# Designing a minibinder for a Sphingobacteriaceae response regulatory domain-containing protein

Target sequence: MTAAKSQKKIAIFDDDDDILAICEYVLSEDGWEVRTFLECDNVVETVEAFSPDVIIMDNWIPKIGGIEATRQLKASAYNQIPVIYFSANRDVKQLAEQAGAETFLAKPFDVELLKQLVNDTVARFG

Starting binder: MSEELRKEIERLEKKIQISLKRYYLAKKLARNGGGNNSVLEIFAKIFIYLAFYYLKKLRKVKKALQ

The predicted pose of the binder on its target:
Amino acid sequence: MTAAKSQKKIAIFDDDDDILAICEYVLSEDGWEVRTFLECDNVVETVEAFSPDVIIMDNWIPKIGGIEATRQLKASAYNQIPVIYFSANRDVKQLAEQAGAETFLAKPFDVELLKQLVNDTVARFG
Amino acid sequence: MSEELRKEIERLEKKIQISLKRYYLAKKLARNGGGNNSVLEIFAKIFIYLAFYYLKKLRKVKKALQ
Repeated sequence: MTAAKSQKKIAIFDDDDDILAICEYVLSEDGWEVRTFLECDNVVETVEAFSPDVIIMDNWIPKIGGIEATRQLKASAYNQIPVIYFSANRDVKQLAEQAGAETFLAKPFDVELLKQLVNDTVARFG
Repeated sequence: MSEELRKEIERLEKKIQISLKRYYLAKKLARNGGGNNSVLEIFAKIFIYLAFYYLKKLRKVKKALQ
């Protein structure tokens, strides 16, 4: 049944706790189990423990940065979990490609677009 | 009456978008500014509060439409 419904889990890595709170509110209302993380220096262990269906990774996330964190995930056993790269940098698409992320979201973001992108990413890559 | 609710949804969605844009602008200016950082951080907190305020109102309006 419906293992897909029981696997609606998202991990969000960003050191901006105000933005994390917005994302958590919006995505929880949309039915997601949301966990937020302020740093990514043990990202593979964190992902192993939570088993998310999709990951949002901020470019500036301490301590190793979003590019290195994403590369570690893609080199790990969890490489099938899609990553949405998240940045205020106007080159966010290029940064996502450099990191190996499946897609990207620019800051500032539209909350309806955030919901749509998260759902679309799982449907395409999950 | 449901047309009024749909117009309110559009209005609230725009308010949320503007609040988040202003949040990021305040954060950007706080990084670049010297003596105004604490004031700009207060504005950033105001804009996050406004984003939540409008998100909560949007939830109520969408429930009324459904």

All structures and outcomes here are computed predictions and may not match real binding.

## R59M

If the starting binder, our baseline, acquires R59M, which way does predicted binding move?

Sharply downward. R59, on the binder's second helix, forms a salt bridge with target E29. Methionine rests against E29 and target Y25 but has no charge to offer, and binder I16 also loses touch with target V111. The missing charge pair probably explains much of the drop, and R59 stays.

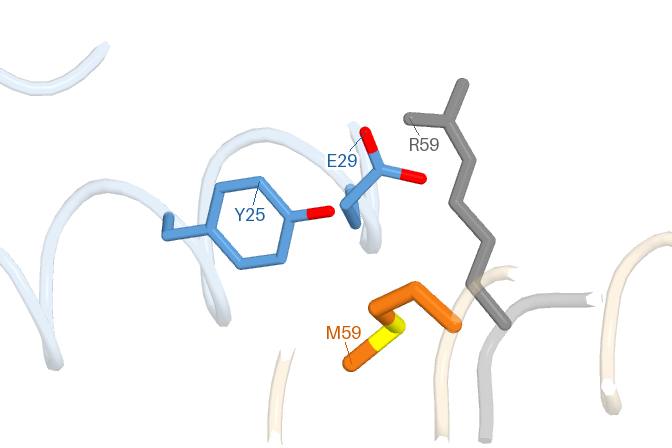
R59M beside target Y25 and E29, with the old side chain gray, the new one orange and target residues blue. The close-ups each come from a single predicted structure, whose polar contacts are dashed; only those that persist from model to model count as bonds in the text.

## L55M

Does L55M leave binding intact?

No, the model expects it to suffer. Binder L55 nestles against I22, Y25 and V26 on a target helix. Methionine lets go of V26, and a new contact between binder Q17 and target D110 does not compensate. Branched leucine seems to fit this hydrophobic patch better than a flexible, unbranched chain, and it is retained.

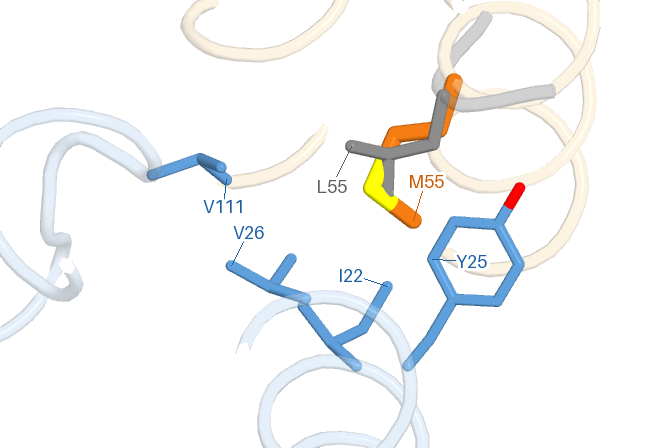
L55M with target I22, Y25, V26 and V111.

## K62A

Does K62A do anything to binding at all?

Yes, it greatly weakens predicted binding. Binder K62, late in the second helix, pairs with target E112 while lying near the like-charged K115. Alanine makes no lasting contact, and binder I16 parts from target V111. The salt bridge appears to be worth more than any repulsion costs, so lysine remains.

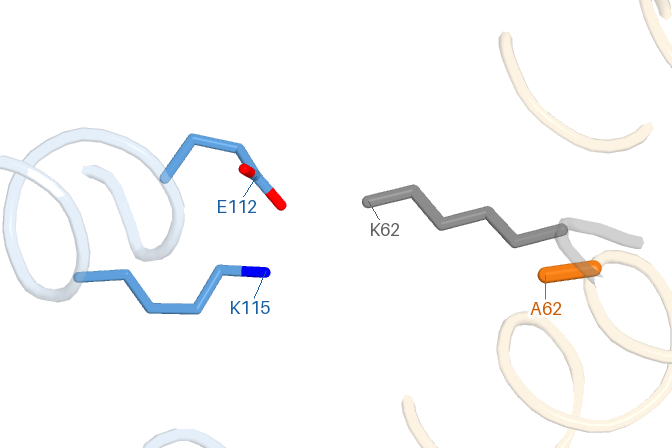
K62A with target E112 and K115.

## Y24V

Suppose the baseline takes on Y24V: where does binding go?

Down, according to the prediction. Y24, on the binder's first helix, spans target I19 and the loop residues K107 and P108. Valine reaches only P108, and although binder L20 gains target I22, the smaller side chain probably leaves too much surface uncovered. The change is dropped.

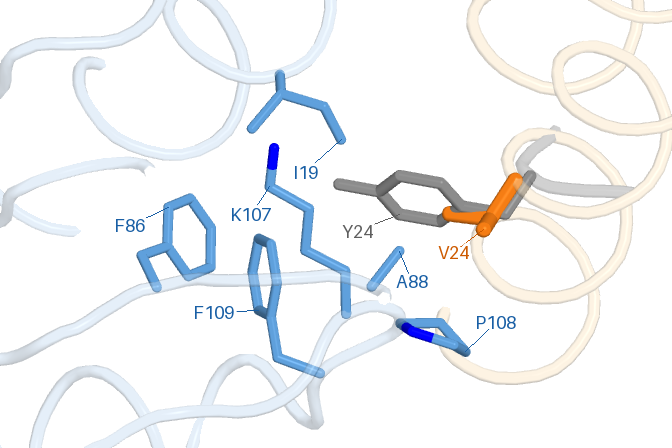
Y24V with target I19, F86, K107, P108 and F109.

## K45P

Is binding preserved with K45P?

No, it is predicted to weaken. K45, early in the binder's second helix, makes a salt bridge with target D18, while proline has no stable partner on the target. Proline also lacks the backbone NH used in helical hydrogen bonds, so this design cannot separate lost charge from possible helix strain. K45 is kept.

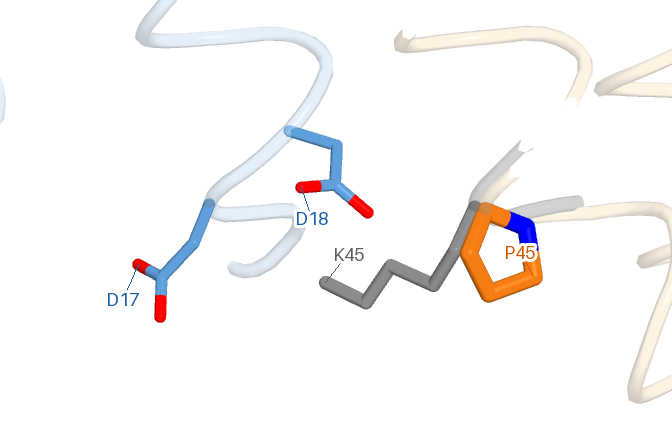
K45P with target D17 and D18.

## Q17N

Does Q17N make any difference to binding?

Yes, it strengthens predicted binding. Q17, on the binder's first helix, has no persistent contact with the target. Asparagine, one carbon shorter, sits against target D110 and hydrogen bonds to both that residue and the backbone of V111. Binder L20 also picks up target I22. The shorter side chain seems to hold its amide just where these partners can use it. This design becomes the baseline.

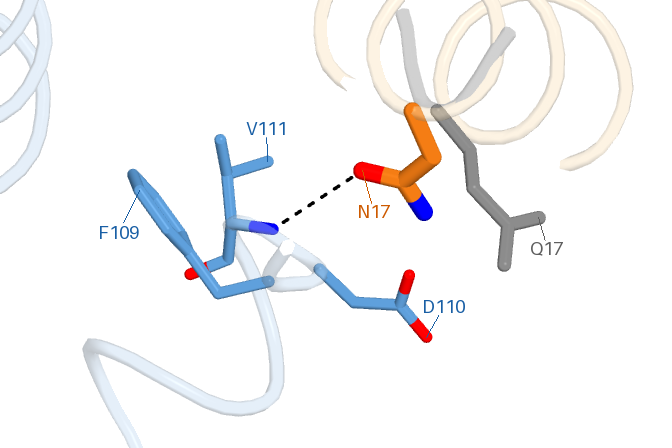
Q17N with target F109, D110 and V111.

## L55W

If the baseline now acquires L55W, which direction does binding take?

Steeply downward, in the model. Tryptophan keeps target Y25 and V26, reaches V111 and K115, and hydrogen bonds to E29, while binder K56 meets target Y25. Yet it gives up leucine's contact with target I22. The large ring may be unable to settle where leucine does, and touching more of the target is no guarantee of a better fit. Leucine stays.

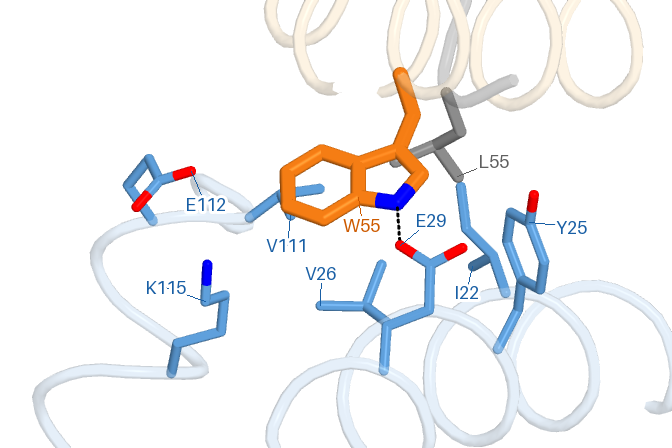
L55W with target I22, Y25, V26, E29, V111, E112 and K115.

## L55Y

Does binding come through L55Y unharmed?

No, predicted binding is impaired, though less than with tryptophan. Tyrosine touches target Y25, V26 and V111 but also misses I22. Elsewhere, binder I48 replaces L20 against target I22, and binder Y23 and K56 gain contacts with target D18 and Y25, respectively. Of the residues tried at 55, only leucine covers I22, Y25 and V26 together, which may be its advantage. The baseline stands.

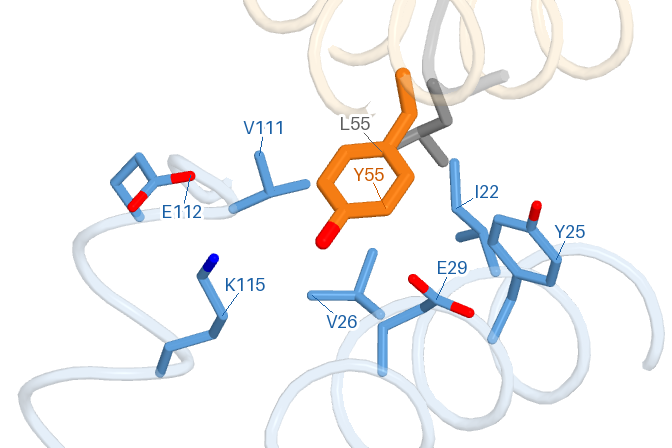
L55Y with target I22, Y25, V26, E29 and V111.

## N17W

Does N17W affect binding at all?

Yes, the model has it weakening. Tryptophan leans on target F109 but forfeits asparagine's hydrogen bonds to target D110 and the V111 backbone. Binder L20 and Y24 also lose their contacts with target I22 and F109, respectively. Well-placed polar bonds apparently matter more here than aromatic bulk, and N17 is retained.

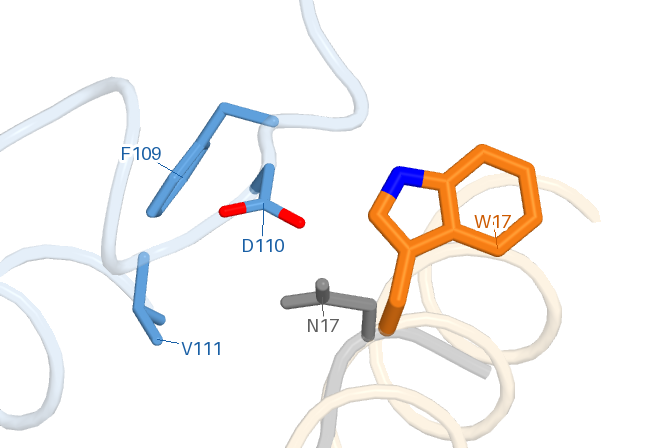
N17W with target F109, D110 and V111.

## Y24A

Were the baseline to gain Y24A, how would binding shift?

Downward, most likely. In this baseline, binder Y24 covers target F109 as well as I19, K107 and P108, whereas alanine touches only P108. Binder Y23 adds a hydrogen bond to target D18 and binder I48 meets target I22, but these apparently cannot replace the ring. The change is set aside.

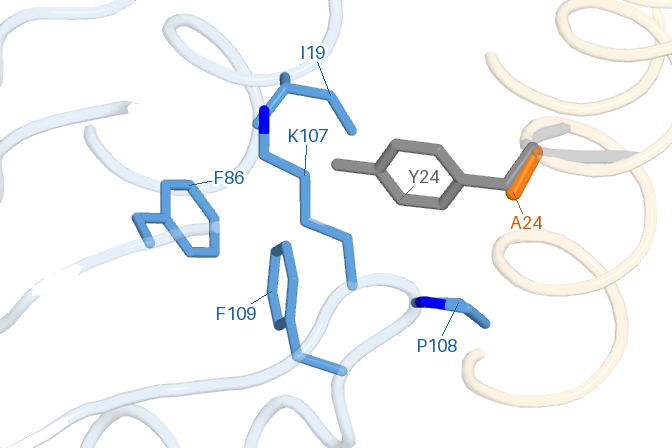
Y24A with target I19, F86, K107, P108 and F109.

## Y24L

Does Y24L leave binding intact?

No, it lowers the expected affinity. Leucine holds on to target I19 and P108 but not K107 or F109. Binder Y23 and I48 make the same gains as with alanine, while binder K45 loses its salt bridge to target D18. Alongside valine and alanine, this suggests that the site needs tyrosine's reach or flat face as well as hydrophobicity. Y24 remains.

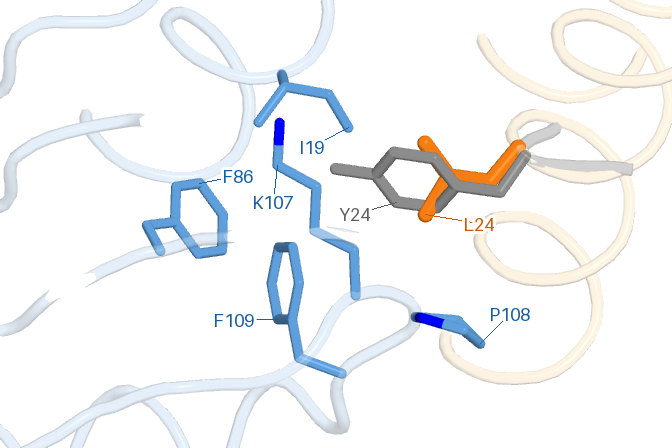
Y24L with target I19, F86, K107, P108 and F109.

## L20I

Does L20I do anything to binding?

Yes, it improves predicted binding. L20, on the binder's first helix, touches target I22 and F109, while isoleucine touches only F109, so the contacts alone do not explain the gain. Branching closer to the backbone may simply suit the space beside F109. The baseline now carries Q17N/L20I.

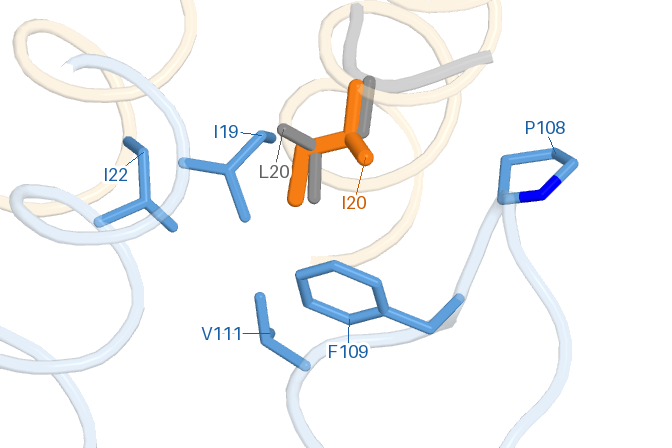
L20I with target I19, I22, P108, F109 and V111.

## K21A

If K21A is added to the baseline, which way does binding move?

Probably nowhere, as the prediction stays about flat. K21, on the binder's first helix, lies against target P108, and so does alanine. The contact seems to need only the base of the side chain. With nothing gained, lysine stays.

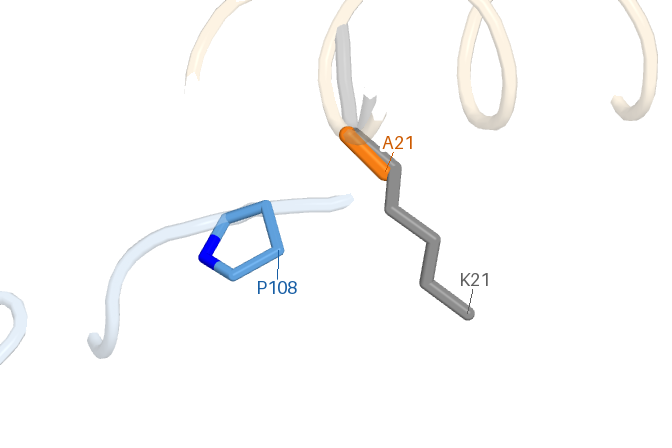
K21A with target P108.

## K62R

Does binding hold up with K62R?

Yes, it is essentially untouched in the model. Arginine preserves the salt bridge to target E112 and likewise sits near target K115. Given the result with alanine, a long, positive side chain appears to be what counts. The baseline keeps K62.

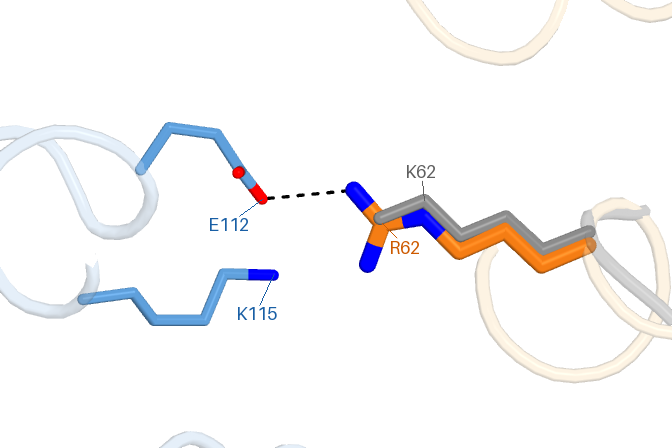
K62R with target E112 and K115.

## K21Q

Does K21Q have any effect on binding?

Not really, it is predicted to be neutral. Glutamine rests on target P108 just as lysine and alanine do, further evidence that charge matters little here. The change is not carried forward.

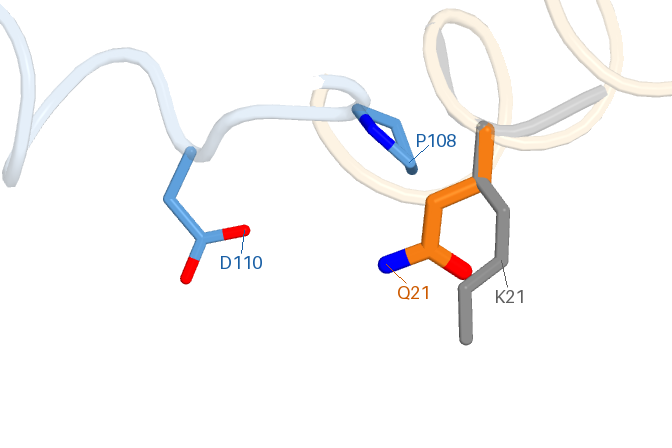
K21Q with target P108 and D110.

## I20M

Suppose the baseline acquires I20M: where does binding go?

Far down, the model predicts. Methionine keeps target F109 and reaches I22, which binder I48 now touches too. However, binder N17 loses its hydrogen bond to the target's V111 backbone, and binder Y24 comes away from target F109. The longer side chain may nudge the first helix off this part of the target. Isoleucine stays.

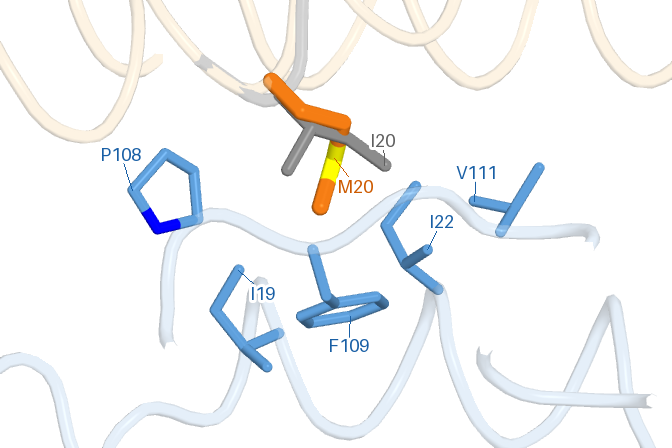
I20M with target I19, I22, P108, F109 and V111.

## What this target wants from a binder

The best design is Q17N/L20I, with a confidently modelled interface and much better predicted binding than the starting binder.

Final binder: MSEELRKEIERLEKKINISIKRYYLAKKLARNGGGNNSVLEIFAKIFIYLAFYYLKKLRKVKKALQ

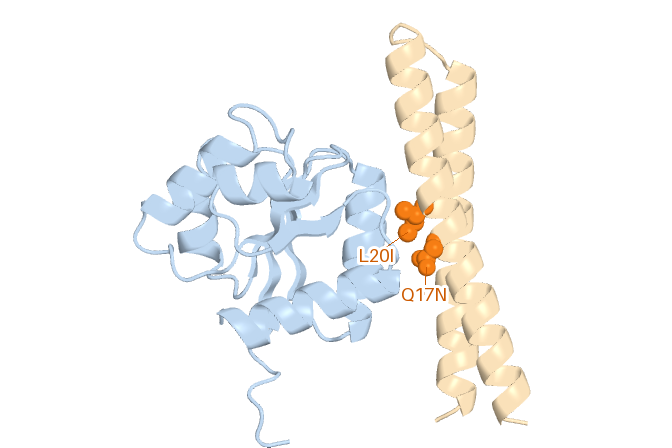
The final complex, with the target pale blue, the binder pale orange and the changed side chains, N17 and I20, as orange spheres.

On the binder's first helix, the predictions favor a close fit to the target's K107 to V111 stretch. That means asparagine at 17 to hydrogen bond with D110 and the V111 backbone, isoleucine at 20 against F109, and tyrosine at 24 to bridge I19 and the loop. Position 21 accepts lysine, alanine or glutamine.

On the second helix, they favor leucine at 55 against target I22, Y25 and V26, flanked by positive charges that meet the target's acids: K45 for D18, R59 for E29, and lysine or arginine at 62 for E112. Binder I16, Y23, I48 and F52 also line the interface, but their preferences are untested.

The predictions argue against removing those charges, shrinking Y24, placing tryptophan at 17 or aromatic rings at 55, and using methionine at 20 or 55. Extra contacts appear to be of little value when they cost the ones that seat the helices.